A tryptophan in a loop near the C-terminus is the most distinctive residue of this site on the target, an aldehyde-activating protein from Pseudomonadota. The binder is an antibody Fv.

Target sequence: MLNASCHCGNIQLTIPKPESLTSCNCSICHRLAALWGNYPPQDVLLNIGQGGTEIYSHGDEYIHFHRCRKCGCTTHYTLTEKAGREKTAVNFRMVDPAAAQDIKVRRFDGADTWTFIDE

Starting binder: VH: EVQLVESGGGLVKPGGSLRLSCAASGFTFSDKASHWVRQTPEKRLEWVATITKDGSKTYFPDSVKGRFTISRDNAKNSLYLQMNSLRAEDTAVYYCARLNHSDRGLLTNRIDVWGQGTTVTVSS VL: DIVMTQTPLSLSVTPGQPASISCKSSQRLLGFFGLDSLNWYLQKPGQSPQLLIYYADVRESGVPDRFSGSGSGTDFTLKISRVEAEDVGVYYCMQGVGFPLTFGGGTKVEIK

Computed backbone of the complex, before any changes:
């Protein structure tokens, strides 16, 4: 199990080690510099402290991006009811680099082809 | 109505060249990535090429890389496949295909619209 | 490359009876959301392929509810609860996870 947290510790997540992380080139993922580990929601142990969270949703509202209300770190996203599936993606920028350094990163073209690319 | 119409197929000798065209209508072509997919005489479907919506990146399987070029002209709502150094195994019906990154369900890369196909025969 | 294997190669079905088609992938088909990027297409005689199902079990708009998809990971199934004459054709699965995009070999469905 790995631990992830926002900078101030208000949001904490406990998650299994994933087979890979996803680096997406879409507009929001680029700005977040995020590395996503995807999970069924039941595999993510989430603890939200008294600082609380905020949600950002853009465009078609398929995705809720969750951030710490105190320090502003985007820690994870969830799929909305509109998406028809329940998934949680954890931003591995919230995991200590040493704990995640050997996990393969796959490049994903979220901006255009919606397809993993290999080069 | 959404339509993709292929043209330019024909009979060509091995080593020859052929250029396929696809005319798109009924949607904003410049908002969509596009594929070419071929169907062999044995009825197998094979992906042949992909181009991004602005044309800045292209992708090919090893079987055609270096021989085929995909391009688009968004002002003309047109997609092209330039096929060089043709081989007998390139004989197929070639389909123009739309990648739908639509929000009417989950975000996907599904091929939701196919053209009618144009036949390429490579034979001595 | 992800190899997609369909079985059976052909089916002969009495009208009104169910049909089941298997698609197995050489590796997991988890896409960006951790959802299975497995699509099903039908090519009716003389026509181009048409999309039936995406993300393994989501029906495309306008597809009758007698078509259903299931499965996860590497094992996927398309079911037709009651085969009708217009369901005749060749069914293909396709993975949309990564390039090269790959299709199953097809399953021909006929009415006997």

Numbering runs sequentially along each chain, making that tryptophan Trp114. Binder residues are marked heavy or light, and all others belong to the target. The structures, and every verdict on binding, come from computation rather than measurement. Each mutant is compared with the parent, the best design so far, and its substitutions are carried forward only if it becomes the new parent.

## Heavy 103

Is heavy Asp103→His beneficial, detrimental or neutral?

Prediction: Neutral, so the parent stays.

In CDR-H3, the aspartate lies near the like-charged Asp60 and makes a backbone hydrogen bond to Tyr62. Histidine has no lasting contact with the target. Relief from repulsion may offset the lost bond.

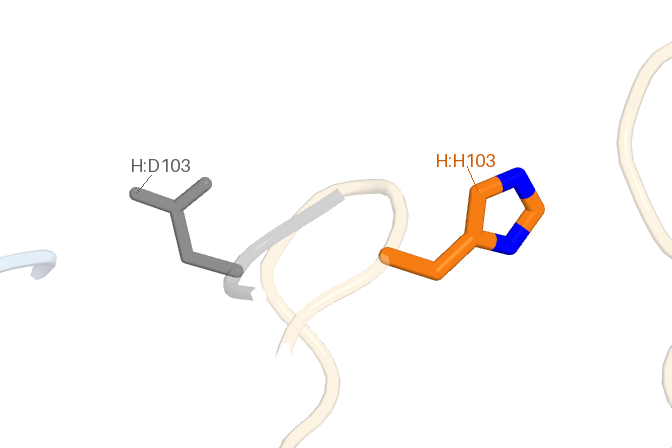
Heavy Asp103→His, with the old binder overlaid on the new pose, the old side chain gray and the new one orange; target residues, blue elsewhere, are too distant to draw. Throughout, dashed lines are the polar contacts of just the one model drawn; the discussion ignores those that don't recur across predictions.

## Heavy 106

Should heavy Leu106→Ser be a priority when choosing binders to make?

Prediction: Yes, computed binding rises, and this mutant becomes the parent.

Leucine rests against Ala83, whereas serine hydrogen-bonds to Asp60. Elsewhere, CDR-H3 gains contacts with Gly110, Cys26 and Ser27 and gives up hydrogen bonds to Trp114 and Thr115. A hydroxyl suits an acidic neighbour, but the benefit may depend on how the whole loop settles in this parent.

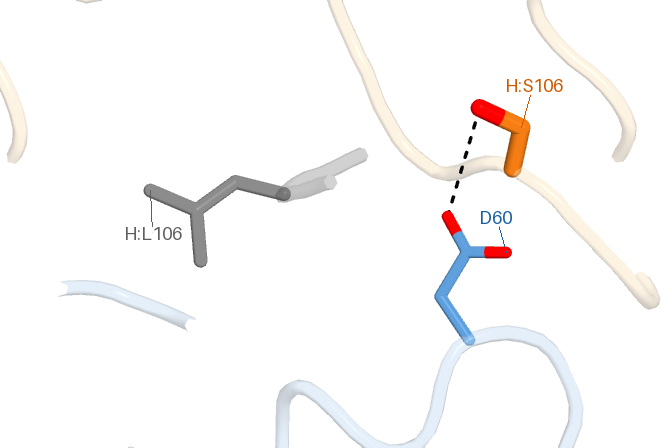
Heavy Leu106→Ser beside target Asp60, with the old binder overlaid on the new pose.

## Heavy 109

Does the heavy Asn109→Leu mutant bind more or less avidly than the parent?

Prediction: Far less avidly.

Both side chains lie against Trp114, so the contacts do not explain the drop. Possibly this CDR-H3 position accommodates a branched hydrocarbon less well than a flat, polar amide.

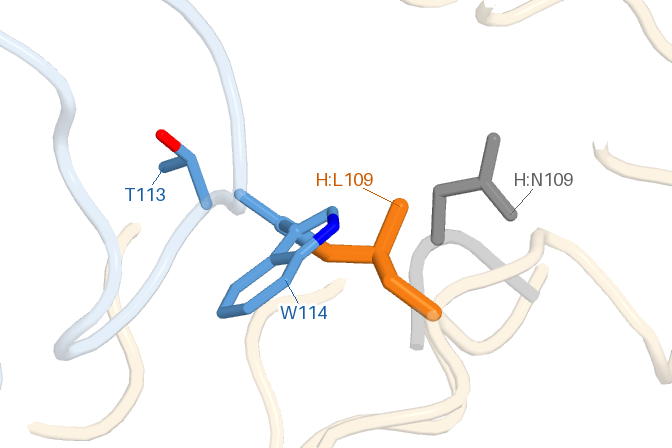
Heavy Asn109→Leu with target Thr113 and Trp114.

## Light 33 and 34

Do light Phe33→Ala and light Gly34→Asp together make the binder stickier?

Prediction: Yes, stickier in the model. Both enter the parent.

In CDR-L1, the phenylalanine nestles among Ile63, Tyr77, Leu79 and Trp114, while alanine only grazes Asn38, Tyr77 and Lys87. The glycine's backbone hydrogen bond to Lys87 gives way to aspartate packing against Asn38. Heavy Leu107 now reaches Leu79, suggesting that removing the ring lets CDR-H3 fit more closely. Neither substitution can be credited alone.

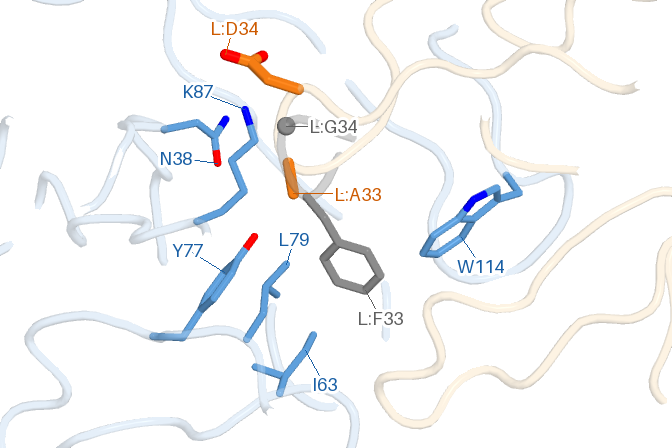
Light Phe33→Ala and Gly34→Asp with target Asn38, Ile63, Tyr77, Leu79, Lys87 and Trp114.

## Light 32

How does light Phe32→Arg affect binding?

Prediction: Unfavourably; modelled binding suffers.

This CDR-L1 ring sits among Thr22, Cys24, Tyr77, Phe108 and Trp114. Arginine loses Thr22 and Tyr77 while keeping the rest. Such a largely aromatic pocket probably suits a neutral ring better than a flexible, charged chain.

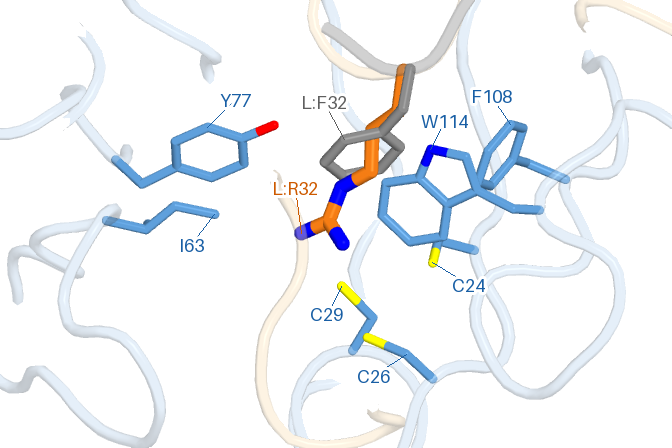
Light Phe32→Arg among target residues including Cys24, Tyr77, Phe108 and Trp114.

## Light 58

Does light Val58→Leu reduce affinity?

Prediction: No, expected affinity stays about the same.

The CDR-L2 valine scarcely reaches Arg85. The longer leucine lies against it, and heavy Leu99 gains contact with Trp114, but this extra packing appears to add little.

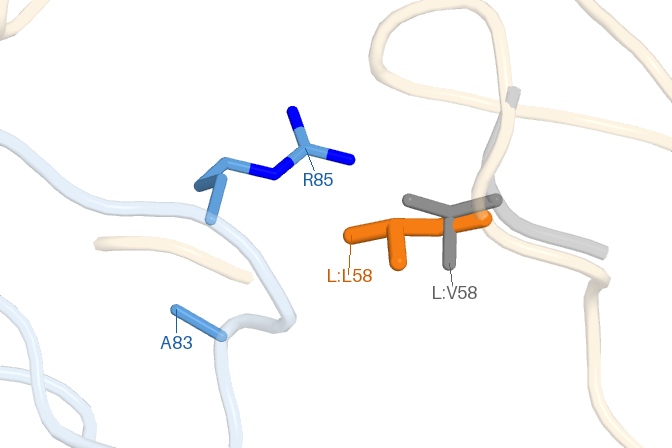
Light Val58→Leu with target Ala83 and Arg85.

## Light 35

Which label fits light Leu35→Asp: beneficial, detrimental or neutral?

Prediction: Strongly detrimental.

The CDR-L1 leucine lies along Arg85 and Lys87. Aspartate forms a salt bridge with Arg85 but loses Lys87, and the existing bridge from light Asp57 to Arg85 disappears. Light Phe32 also leaves Tyr77. Despite new backbone hydrogen bonds nearby, the mutant seems to sacrifice useful nonpolar packing merely to exchange one salt bridge for another.

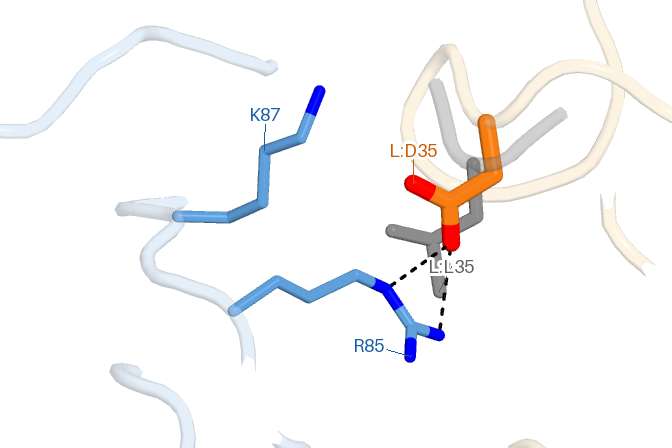
Light Leu35→Asp with target Arg85 and Lys87.

## Light 96

Does light Gly96→Gln deserve priority?

Prediction: Yes, predicted binding rises, giving a new parent.

Glycine and glutamine alike only brush Trp114 and Thr115 from CDR-L3, so direct contacts offer no explanation. Light Asp34 gains a backbone hydrogen bond to Lys87, which hints at an indirect effect on loop positioning.

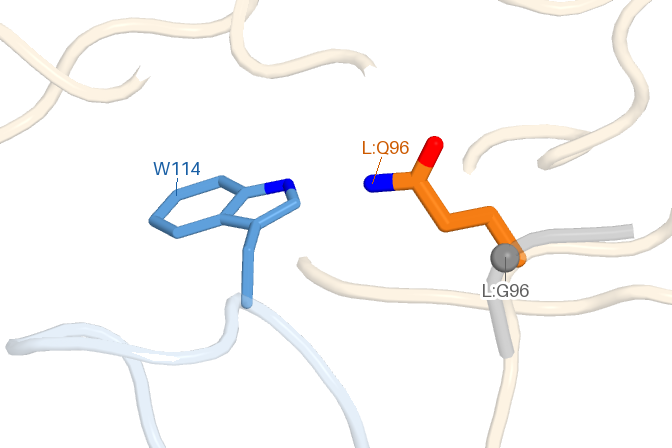
Light Gly96→Gln near target Trp114.

## Light 55

With light Tyr55→Asp, does the binder hold the target more or less avidly?

Prediction: About equally avidly.

The CDR-L2 tyrosine hydrogen-bonds to Trp114, while aspartate makes a backbone hydrogen bond to Arg85. The exchange may be even, or neither bond may matter much.

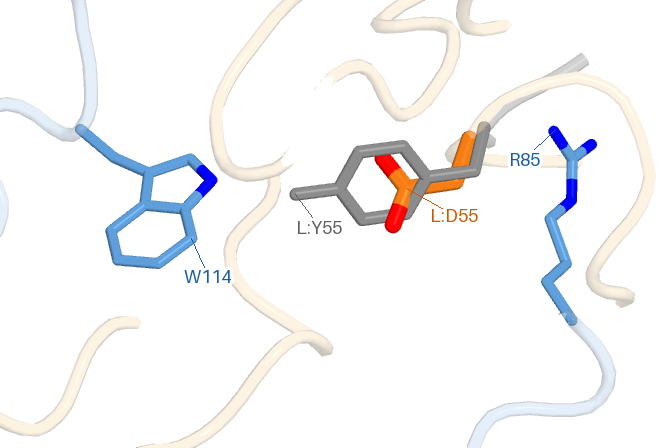
Light Tyr55→Asp with target Arg85 and Trp114.

## Heavy 106 again

Does the reversal heavy Ser106→Leu make the binder stickier?

Prediction: No, about equally sticky, so serine stays.

In this parent, serine only skims Asp60 and Trp114. Leucine settles against Ile63 and Trp114, while heavy Leu107 loses Leu79. Serine's earlier advantage therefore seems to depend on its surroundings: here it lacks the hydrogen bond, and leucine finds different partners.

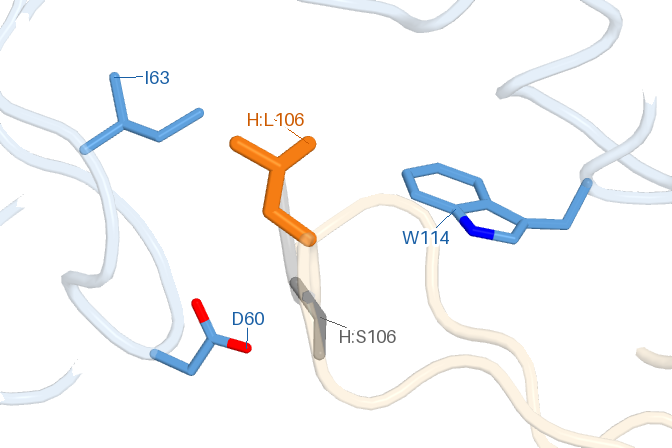
Heavy Ser106→Leu with target Asp60, Ile63 and Trp114.

## Heavy 109 and light 57

What is the joint effect of heavy Asn109→Phe and light Asp57→Glu?

Prediction: Unfavourable; computed binding weakens.

Phenylalanine keeps the contact with Trp114, and glutamate keeps the CDR-L2 salt bridge to Arg85 while adding packing. However, heavy His101 loses its hold on Gly110, Ala111 and Trp114. The ring may crowd CDR-H3, consistent with the result for leucine at heavy 109, but the two substitutions cannot be separated.

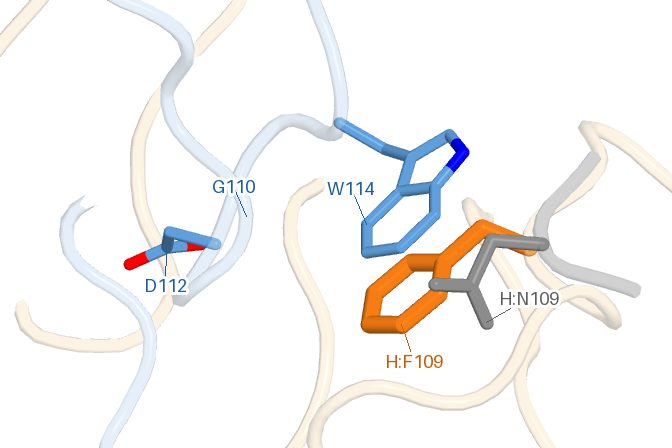
Heavy Asn109→Phe with target Gly110, Asp112 and Trp114.

## Heavy 103 and light 99

Do heavy Asp103→Arg and light Phe99→Gln together reduce affinity?

Prediction: Yes, expected affinity falls.

Neither residue at heavy 103 engages the target steadily. The CDR-L3 phenylalanine covers Thr113, Thr115 and Ile117, which glutamine hardly meets. Heavy His101 again loses Gly110, Ala111 and Trp114. The missing ring is a plausible cause, although the charge reversal could contribute.

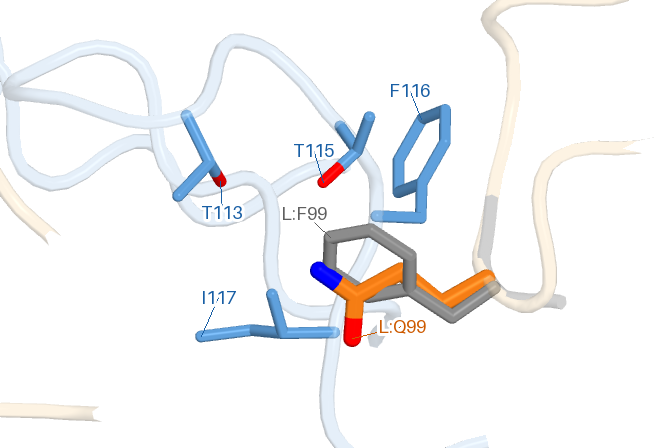
Light Phe99→Gln with target Thr113, Thr115, Phe116 and Ile117.

## Light 28

Would you call light Arg28→Ser beneficial, detrimental or neutral?

Prediction: Detrimental.

The CDR-L1 arginine forms a salt bridge with Glu19. Serine, short and uncharged, finds no stable partner. Heavy-chain contacts also shift, but the lost charge pair is the simplest explanation.

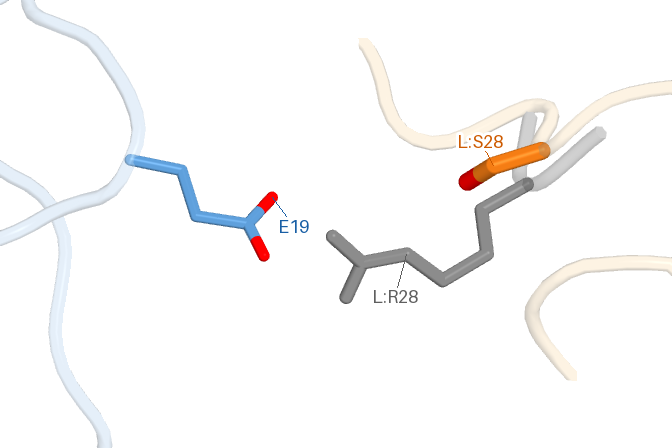
Light Arg28→Ser with target Glu19.

## Heavy 109 again

Should heavy Asn109→Gly be prioritized?

Prediction: There is no particular reason to; modelled binding is essentially unchanged.

Glycine gives up most of asparagine's contact with Trp114, while heavy Leu99 gains contact with that residue. The amide thus appears dispensable, and avoiding hydrophobic bulk probably matters more here.

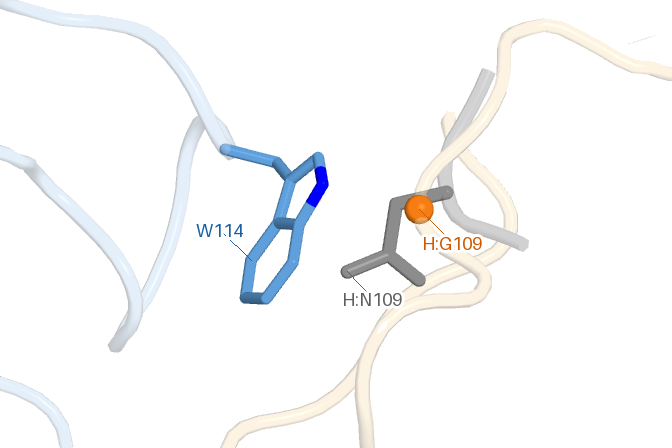
Heavy Asn109→Gly beside target Trp114.

## Light 97

Is the light Val97→His mutant a more or less avid binder than the parent?

Prediction: Much less avid.

Both CDR-L3 residues lean on Phe116 and pair with it backbone to backbone. Histidine adds a hydrogen bond to Arg106, yet heavy His101 loses Ala111, heavy Leu107 loses Leu79, and light Asp34 loses its bond to Lys87. Accommodating the larger, polar ring may disturb the wider interface.

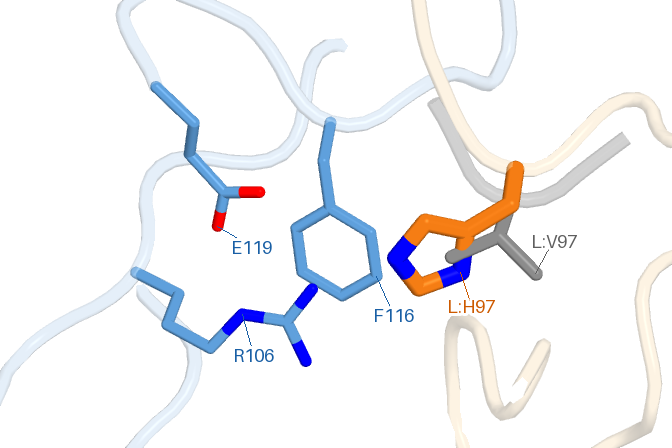
Light Val97→His with target Arg106, Phe116 and Glu119.

## Light 33 and 34 again

Do the reversals light Ala33→Phe and light Asp34→Gly make the binder stickier?

Prediction: No, far less sticky.

The ring returns to Ile63, Tyr77, Leu79 and Trp114, while glycine keeps the Lys87 backbone bond but loses Asn38. Heavy Leu107 shifts from Leu79 to Ala83, and light Phe32 from Tyr77 to Trp36. The ring may be displacing better-placed neighbours, though losing the aspartate could matter too.

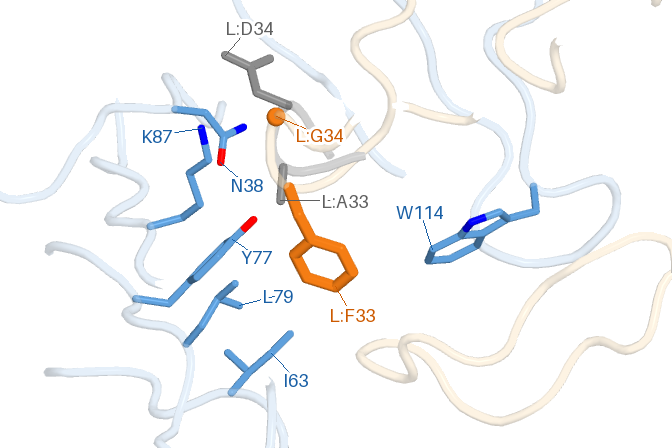
Light Ala33→Phe and Asp34→Gly with target Asn38, Ile63, Tyr77, Leu79, Lys87 and Trp114.

## Light 98

How would you characterise the effect of light Gly98→Asn?

Prediction: Neutral; computed binding is about the same.

This CDR-L3 glycine has only glancing contact with Thr115 and Phe116. Asparagine rests on Phe116, but heavy His101 loses Trp114, and the effects may cancel.

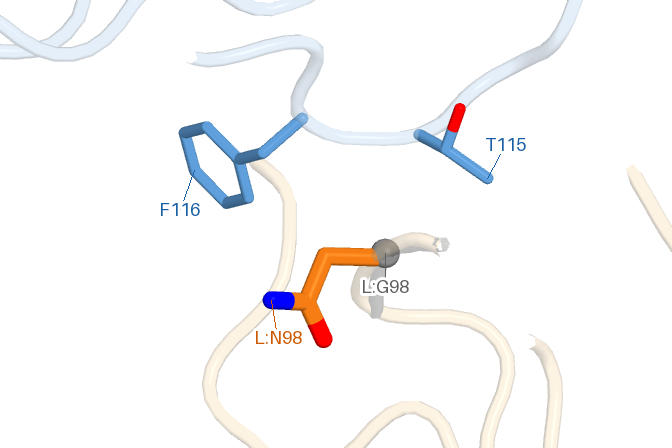
Light Gly98→Asn with target Thr115 and Phe116.

## What the target wants

The best design carries heavy Leu106→Ser with light Phe33→Ala, Gly34→Asp and Gly96→Gln. It is predicted to bind far better than the start, and its interface is modelled with confidence.

Final binder: VH: EVQLVESGGGLVKPGGSLRLSCAASGFTFSDKASHWVRQTPEKRLEWVATITKDGSKTYFPDSVKGRFTISRDNAKNSLYLQMNSLRAEDTAVYYCARLNHSDRGSLTNRIDVWGQGTTVTVSS VL: DIVMTQTPLSLSVTPGQPASISCKSSQRLLGFADLDSLNWYLQKPGQSPQLLIYYADVRESGVPDRFSGSGSGTDFTLKISRVEAEDVGVYYCMQQVGFPLTFGGGTKVEIK

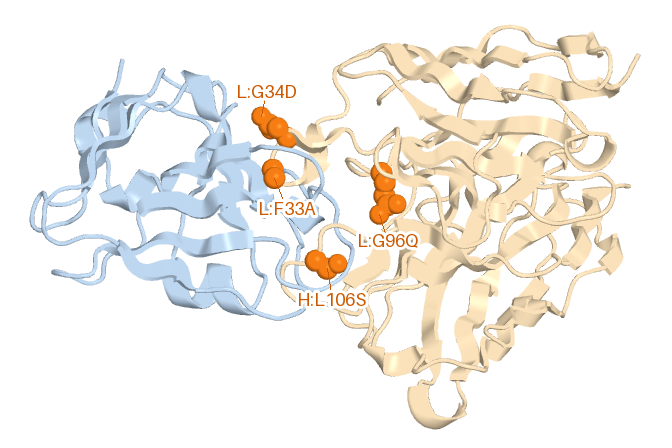
The final complex, with the target pale blue, the binder pale orange and side chains that differ from the start as orange spheres.

The predictions favour a binder that surrounds the Trp114 loop with both chains. They prefer an aromatic ring at light 32, probably another at light 99, and compact valine at light 97 against Phe116. Heavy His101 and heavy Leu107 also contact Trp114, although neither is varied here. Away from that loop, they favour arginine at light 28 opposite Glu19, and leucine at light 35 along Arg85 and Lys87, with light Asp57 supplying the salt bridge to Arg85.

Alanine and aspartate are preferred as a pair at light 33 and 34, as is glutamine at light 96. Serine's advantage at heavy 106 depends on context, and light 55, 58 and 98 tolerate the substitutions tried.

The predictions argue against hydrophobic bulk at heavy 109, where asparagine or glycine serves, and against arginine at light 32, aspartate at light 35 or histidine at light 97, even when the substitution brings a new salt bridge or hydrogen bond.